Researcher: The surface our 68-residue minibinder covers lies mainly along a helix near the target's N-terminus, where leucines sit among polar and positively charged side chains. The target is the globin domain of the uncharacterized Caenorhabditis elegans protein B0361.4.

Target sequence: LVPSLNRLRIQQCFKAAKPSIGDAIMKRAAASRAEMRTMLSKMNEKQIECLGKQMFELITDAVENADKSEKVLTHARQLGGTYASLCPLGFRPDLFAPLADAAIAECVKLDGVHKRCETLSAWSQLFSALFTGVRDGYY

Starting binder: SPFSLAGLVHLLDRLGEDFGIDIDDEVVELVVALAESGVSLDRLYRIARRAGPTRFREEIRRLRRARQ

Predicted structure:
Amino acid sequence: LVPSLNRLRIQQCFKAAKPSIGDAIMKRAAASRAEMRTMLSKMNEKQIECLGKQMFELITDAVENADKSEKVLTHARQLGGTYASLCPLGFRPDLFAPLADAAIAECVKLDGVHKRCETLSAWSQLFSALFTGVRDGYY
Amino acid sequence: SPFSLAGLVHLLDRLGEDFGIDIDDEVVELVVALAESGVSLDRLYRIARRAGPTRFREEIRRLRRARQ
Repeated sequence: LVPSLNRLRIQQCFKAAKPSIGDAIMKRAAASRAEMRTMLSKMNEKQIECLGKQMFELITDAVENADKSEKVLTHARQLGGTYASLCPLGFRPDLFAPLADAAIAECVKLDGVHKRCETLSAWSQLFSALFTGVRDGYY
Repeated sequence: SPFSLAGLVHLLDRLGEDFGIDIDDEVVELVVALAESGVSLDRLYRIARRAGPTRFREEIRRLRRARQ
């Protein structure tokens, strides 16, 4: 999914992660895009929590299994299928970009005060690969 | 533990910055394996300083073989 050094940067950074990061990602995406807010407003709190949990689980899988790209991309496609089921609530594929941007921003924050450009680049590379898989599973 | 993940990332960054070593996947895998086997990060840095960008890869290949 990413070169070995970037994988180590991600792994080191992700050690600070808590399961609540998925909820933070969803909140950030909603803050950045009105259409995301509108979709989430049609969901109850349990459903929103589930989306956050699924995002956290995909990130965790990617961090732990970065050398098993097909396994991780299969998981990404499954998440894509979940978002396809949200089309009646207003989900459209152009919302994947703000979702990926929110995920990158929240994961880079785990680097704390350092927030090094190499860490940003590593997370950006990972989420670019993951969201290719998510889009594949969406369609 | 004599090596942490943060220390390992720092070492690899310094090898590139200080000595111009190409930090490709093979170099990363060898450095990780040596650190896991108990070679100190300081020793790996000193090997890199002595060997330089053209010989470091072969030196750590040799060291890895000797420890298997």

Modeller: Every structure and binding effect we discuss is computed, not measured. The binder's first two helices lay hydrophobic side chains against target L5 and L8, while aspartates reach target S4, R9 and R116. Each candidate carries binder substitutions and is compared with the template, the best design so far.

Researcher: T54R is in a loop and R55G in helix 4, where neither original residue keeps contact with the target. Is the pair favourable or unfavourable for binding?

Modeller: Neither; it looks neutral in the prediction, so the template stays. The replacements make no lasting contact either, which probably explains it.

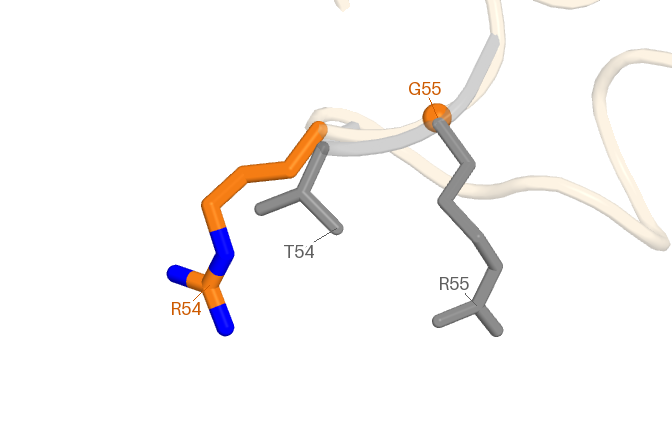
T54R and R55G, with no target residue near enough to draw; close-ups show old side chains gray, new ones orange and target residues blue. Throughout, dashed lines are the polar contacts of just the one model drawn; the discussion ignores those that don't recur across predictions.

Researcher: Take L5Y and L12Y in helix 1, with V28L in helix 2. Binder L5 rests against target L8, Q11 and Q12, L12 against target L5, and V28 against target S4 and L5. My budget covers only improvements. Does this qualify?

Modeller: It doesn't; predicted binding falls sharply, and no reliable pose emerges. The tyrosines may crowd the hydrophobic patch, though no substitution can be blamed alone.

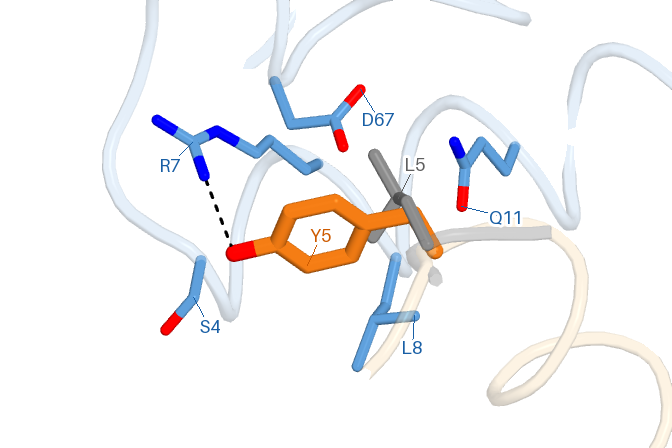
L5Y, with target S4, R7, L8 and Q11.

Researcher: Would you tell me whether L5H, A6S and V28M improve on the template? They revisit two of those positions and add helix 1's A6, which touches target Q12.

Modeller: No, a large predicted step backward. The binder has no dependable placement. Added polarity in helix 1 and a longer side chain at 28 could each disturb the packing.

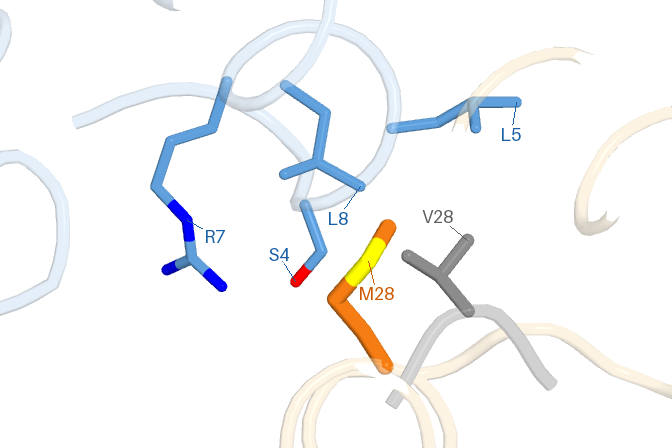
V28M, with target S4, L5, R7 and L8.

Researcher: Is V9I with V32T and A48G an improvement? V9 in helix 1 lies against target L8 and R9, V32 in helix 2 grazes target L8, and A48 in helix 3 has no regular partner on the target.

Modeller: Yes, a large predicted improvement, and this becomes the template. I9 keeps valine's contacts and adds target Q12. T32 still grazes target L8, G48 stays off the interface, and binder A6 and I23 loosen their contacts. Isoleucine's extra carbon may fill the interface better, but its effect isn't isolated.

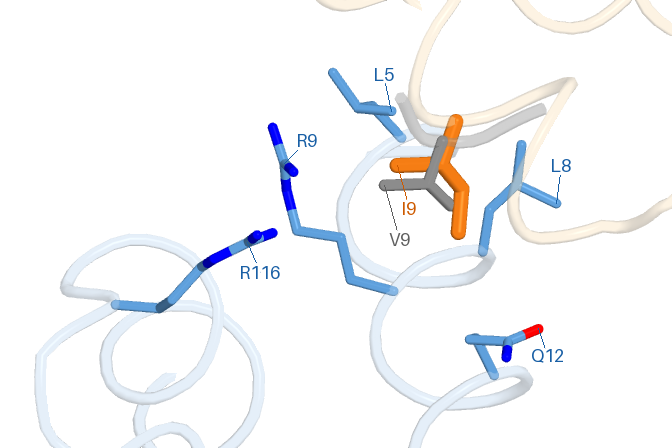
V9I, with target L8, R9 and Q12.

Researcher: Would you expect I9Y and D25Q to destabilise the complex? I9 has those contacts, while D25 in helix 2 hydrogen-bonds to the backbone of target S4.

Modeller: Yes, the complex is predicted to be destabilised. The binder moves: Y9 hydrogen-bonds to the backbone of target K27 and nestles by target A30 and L40, while Q25 meets target R28. The larger side chains may fit the original site poorly.

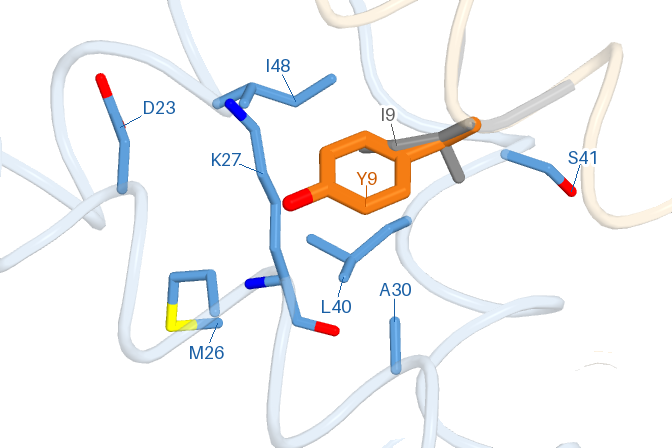
I9Y, with target K27, A30, L40, S41 and I48.

Researcher: In helix 1, A6 brushes target Q12, binder L8 meets target L8, and D13 forms a salt bridge with target R9. State whether A6H, L8W and D13W together are favourable.

Modeller: Strongly unfavourable, as modelled, with no trustworthy pose. Tryptophan cannot replace the salt bridge, and all those rings probably obstruct close packing.

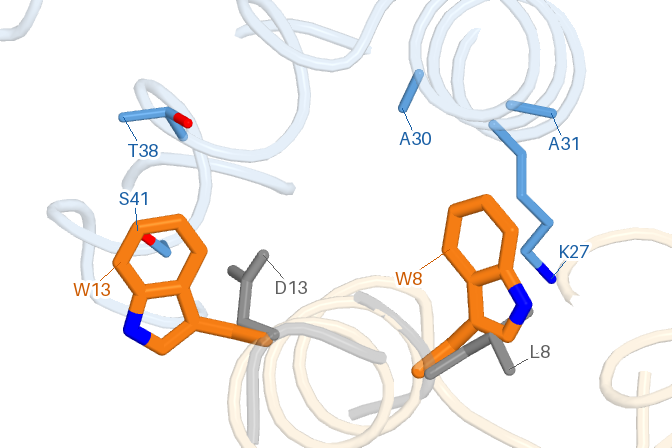
D13W and L8W, with target K27, A30, A31, T38 and S41.

Researcher: L12R, D13Y and V28W replace a contact with target L5, the bridge to target R9, and packing against target S4, L5 and L8, respectively. Does this candidate earn its cost?

Modeller: It doesn't; computed binding drops steeply and the placement is uncertain. Likely liabilities are a charge beside a target leucine, a missing acid and excess bulk.

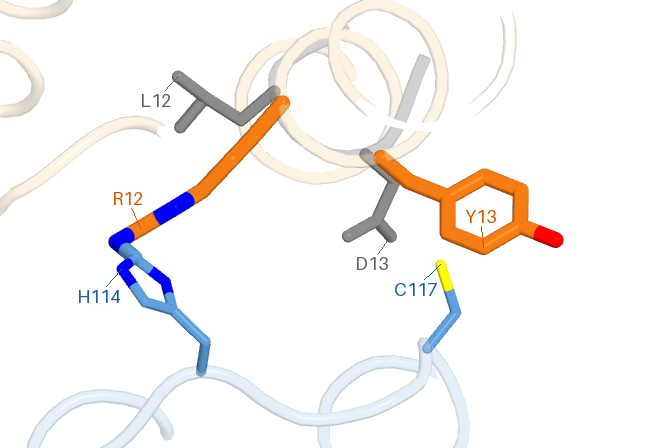
D13Y and L12R, with target H114 and C117.

Researcher: E29 in helix 2 only skims target S4 and R7, and E58 in helix 4 holds no target contact. Could you say whether E29D with E58D improves on the template?

Modeller: Yes, a slight predicted improvement, and both carry forward. D29 hydrogen-bonds to target S4 and forms a salt bridge with target R7. The shorter side chain seems to position the same charge better, although E58D could contribute.

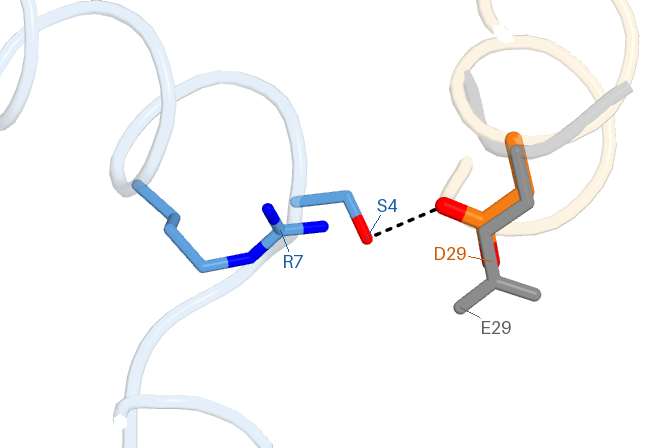
E29D, with target S4 and R7.

Researcher: Is L12Y with D13Q and D25Q an improvement? L12 covers target L5, D13 pairs with target R9 and touches target K115, and D25 bonds to target S4.

Modeller: No, it's a large step backward in predicted binding, without a settled pose. Glutamine can hydrogen-bond but cannot form salt bridges, and tyrosine may be too big for position 12.

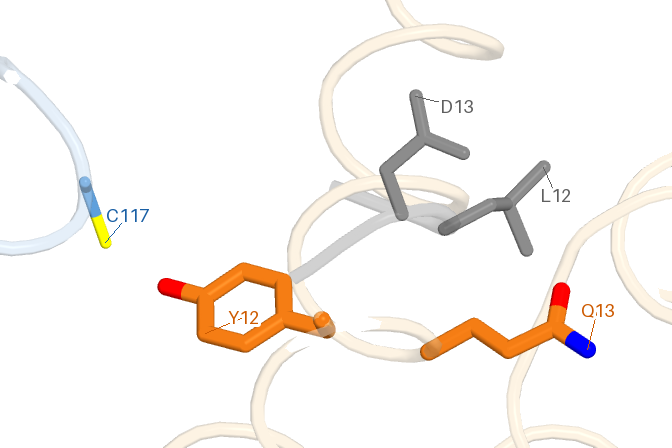
D13Q and L12Y, with target C117.

Researcher: Would L5S, I9H and V28F destabilise the complex? All three original residues press against target L8 and its neighbours.

Modeller: Yes, severe destabilisation is expected, and the binder cannot be placed with confidence. Serine and histidine probably cover that leucine poorly, while phenylalanine may overfill valine's space.

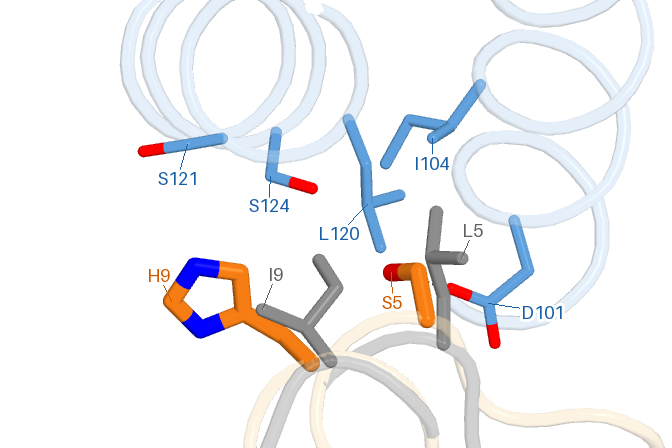
L5S and I9H, with target D101, I104, L120, S121 and S124.

Researcher: L5Y and I9Q also alter the cover over target L8, and D25L replaces the hydrogen-bond partner of target S4. Favourable or unfavourable together?

Modeller: Very unfavourable in the prediction, with no convincing pose. Leucine's side chain cannot hydrogen-bond, and the other substitutions plausibly spoil the aliphatic packing.

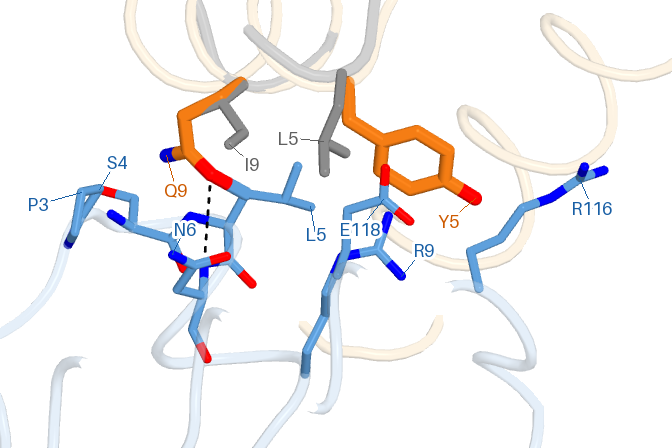
I9Q and L5Y, with target P3, S4, L5 and R9.

Researcher: I23L and P53A both fall in loops. I23 lightly touches target L5, and P53 has no persistent contact. Does this candidate qualify for my budget?

Modeller: It doesn't; predicted binding goes far down. Neither new residue holds a target contact. Binder L8 loses target L8, D29 loses its bridge to target R7, and A6 meets target V113. Like charges also approach: binder D13 near target E118, and binder R14 near target K115. That rearrangement probably hurts, but the contacts don't explain why it happens.

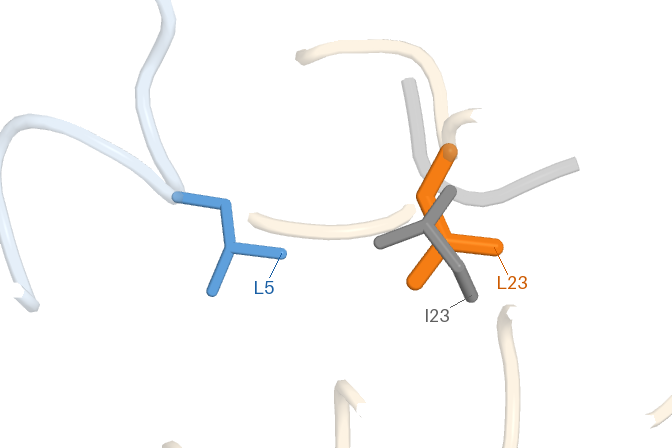
I23L, with target L5.

Researcher: Let me know whether L5Y with V28M improves on the template. Binder L5 sits against target L8, Q11 and Q12, and V28 against target S4, L5 and L8.

Modeller: No, a major predicted step backward. No reliable pose remains, suggesting that at least one of these positions has little room for a larger side chain.

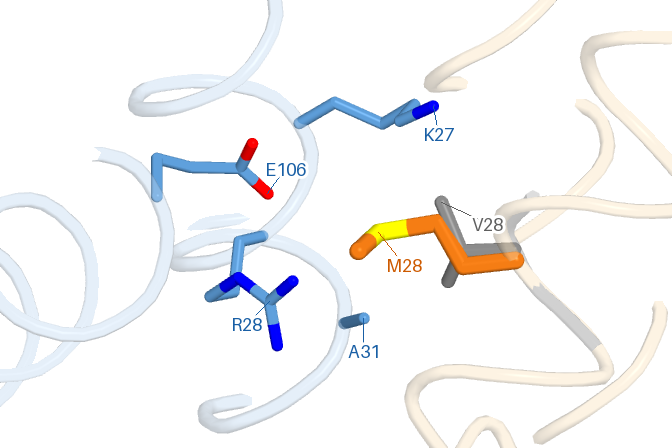
V28M, with target K27, R28, A31 and E106.

Researcher: Is I23L an improvement when combined with T54R and R64W? I23 skims target L5, while loop residue T54 and helix 4's R64 make no sustained contact.

Modeller: Yes, a predicted improvement, and all three enter the template. L23 still only skims target L5, and R54 and W64 stay off the interface, but the backbone of binder A6 gains a hydrogen bond to target Q12. The benefit may be indirect, and its source is unclear. Leucine at 23 evidently fares differently with different companions.

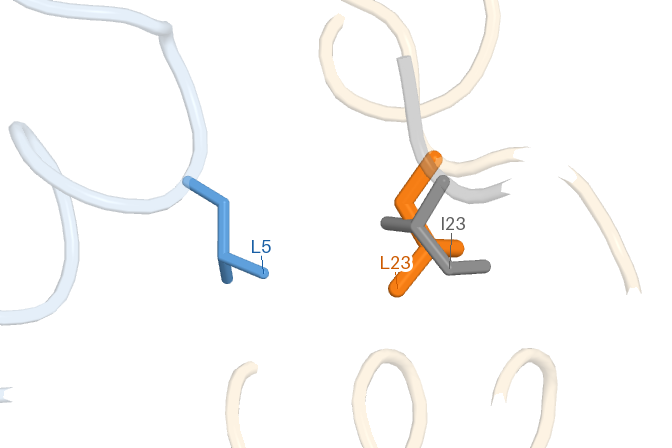
I23L, with target L5.

Researcher: Would you expect P2N, E17D and D25N to destabilise the complex? Loop residue P2 has no lasting contact, E17 in helix 1 forms a salt bridge with target K115, and D25 bonds to the backbone of target S4.

Modeller: No, predicted stability stays about the same, and the template is unchanged. N2 remains unengaged, while D17 and N25 preserve those interactions. L23 settles against target L5, and I9 loses target R9. The hydrogen bond from position 25 apparently needs no charge.

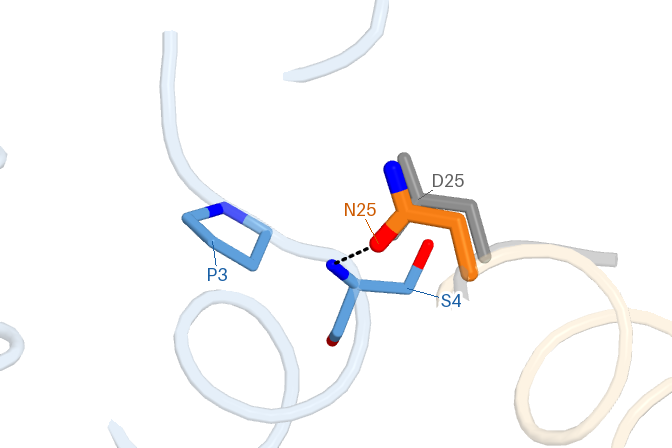
D25N, with target P3 and S4.

Researcher: T32 grazes target L8, and helix 3's R46 and R49 have no regular target contacts. State whether T32V, R46E and R49K are favourable or unfavourable.

Modeller: Neither; the candidate is modelled as neutral and isn't kept. V32 also grazes target L8. Binder L8 loses target L8 and I9 loses target R9, with no evident cost. Position 32 may be too peripheral for its hydroxyl to matter.

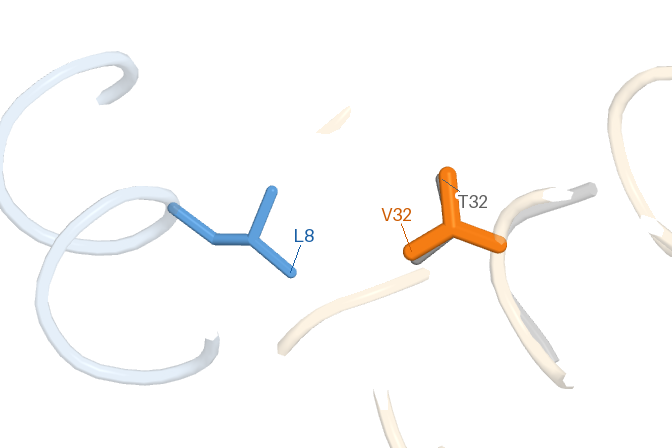
T32V, with target L8.

Researcher: D25 and D29 both hydrogen-bond to target S4, and D29 also pairs with target R7. Does D25N with D29K qualify as worth paying for?

Modeller: It doesn't; predicted binding goes down. N25 bonds to both backbone and side chain of target S4, but K29 merely brushes that serine and the salt bridge disappears. A6 also loses its bond to target Q12, and I9 its contact with target R9. Since D25N appears in a neutral candidate, the charge reversal near target R7 is the likelier cause.

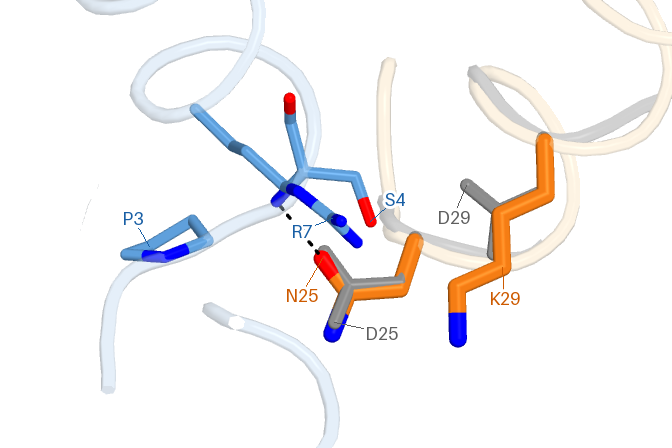
D25N and D29K, with target P3, S4 and R7.

Researcher: Which design is best overall?

Modeller: The one carrying V9I, I23L, E29D, V32T, A48G, T54R, E58D and R64W. It is predicted to bind far better than the start, with a confidently modelled interface.

Its sequence: SPFSLAGLIHLLDRLGEDFGIDLDDEVVDLVTALAESGVSLDRLYRIGRRAGPRRFRDEIRRLWRARQ

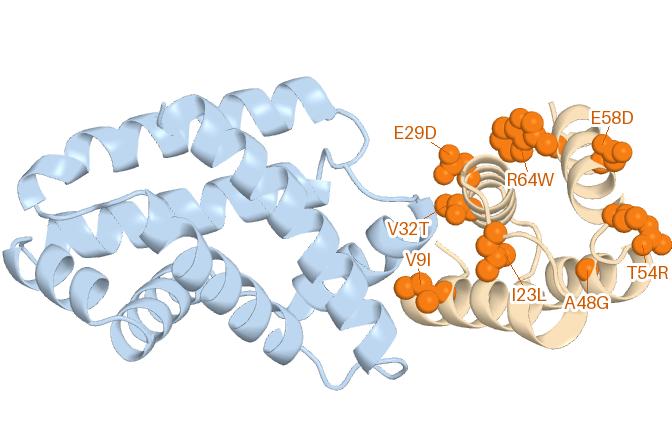
The whole final complex, with the target pale blue, the binder pale orange and side chains that differ from the start as orange spheres.

Researcher: What does this target want from a binder?

Modeller: The predictions favour aliphatic side chains over target L5 and L8: leucines at binder positions 5, 8 and 12, isoleucine at 9 and valine at 28. Alanine at 6 sits close enough for a backbone hydrogen bond to target Q12.

Around that patch, they favour acids facing positive charges: D13 for target R9 and K115, glutamate or aspartate at 17 for target K115, and aspartate at 29 for target R7 and nearby S4. Position 25 suits a short hydrogen-bonding side chain, aspartate or asparagine, against target S4.

They argue against aromatic or polar replacements in the hydrophobic patch, removing the acid at 13, and reversing the charge at 29. Because the substitutions come in combinations, that overall pattern is firmer than any claim about one residue.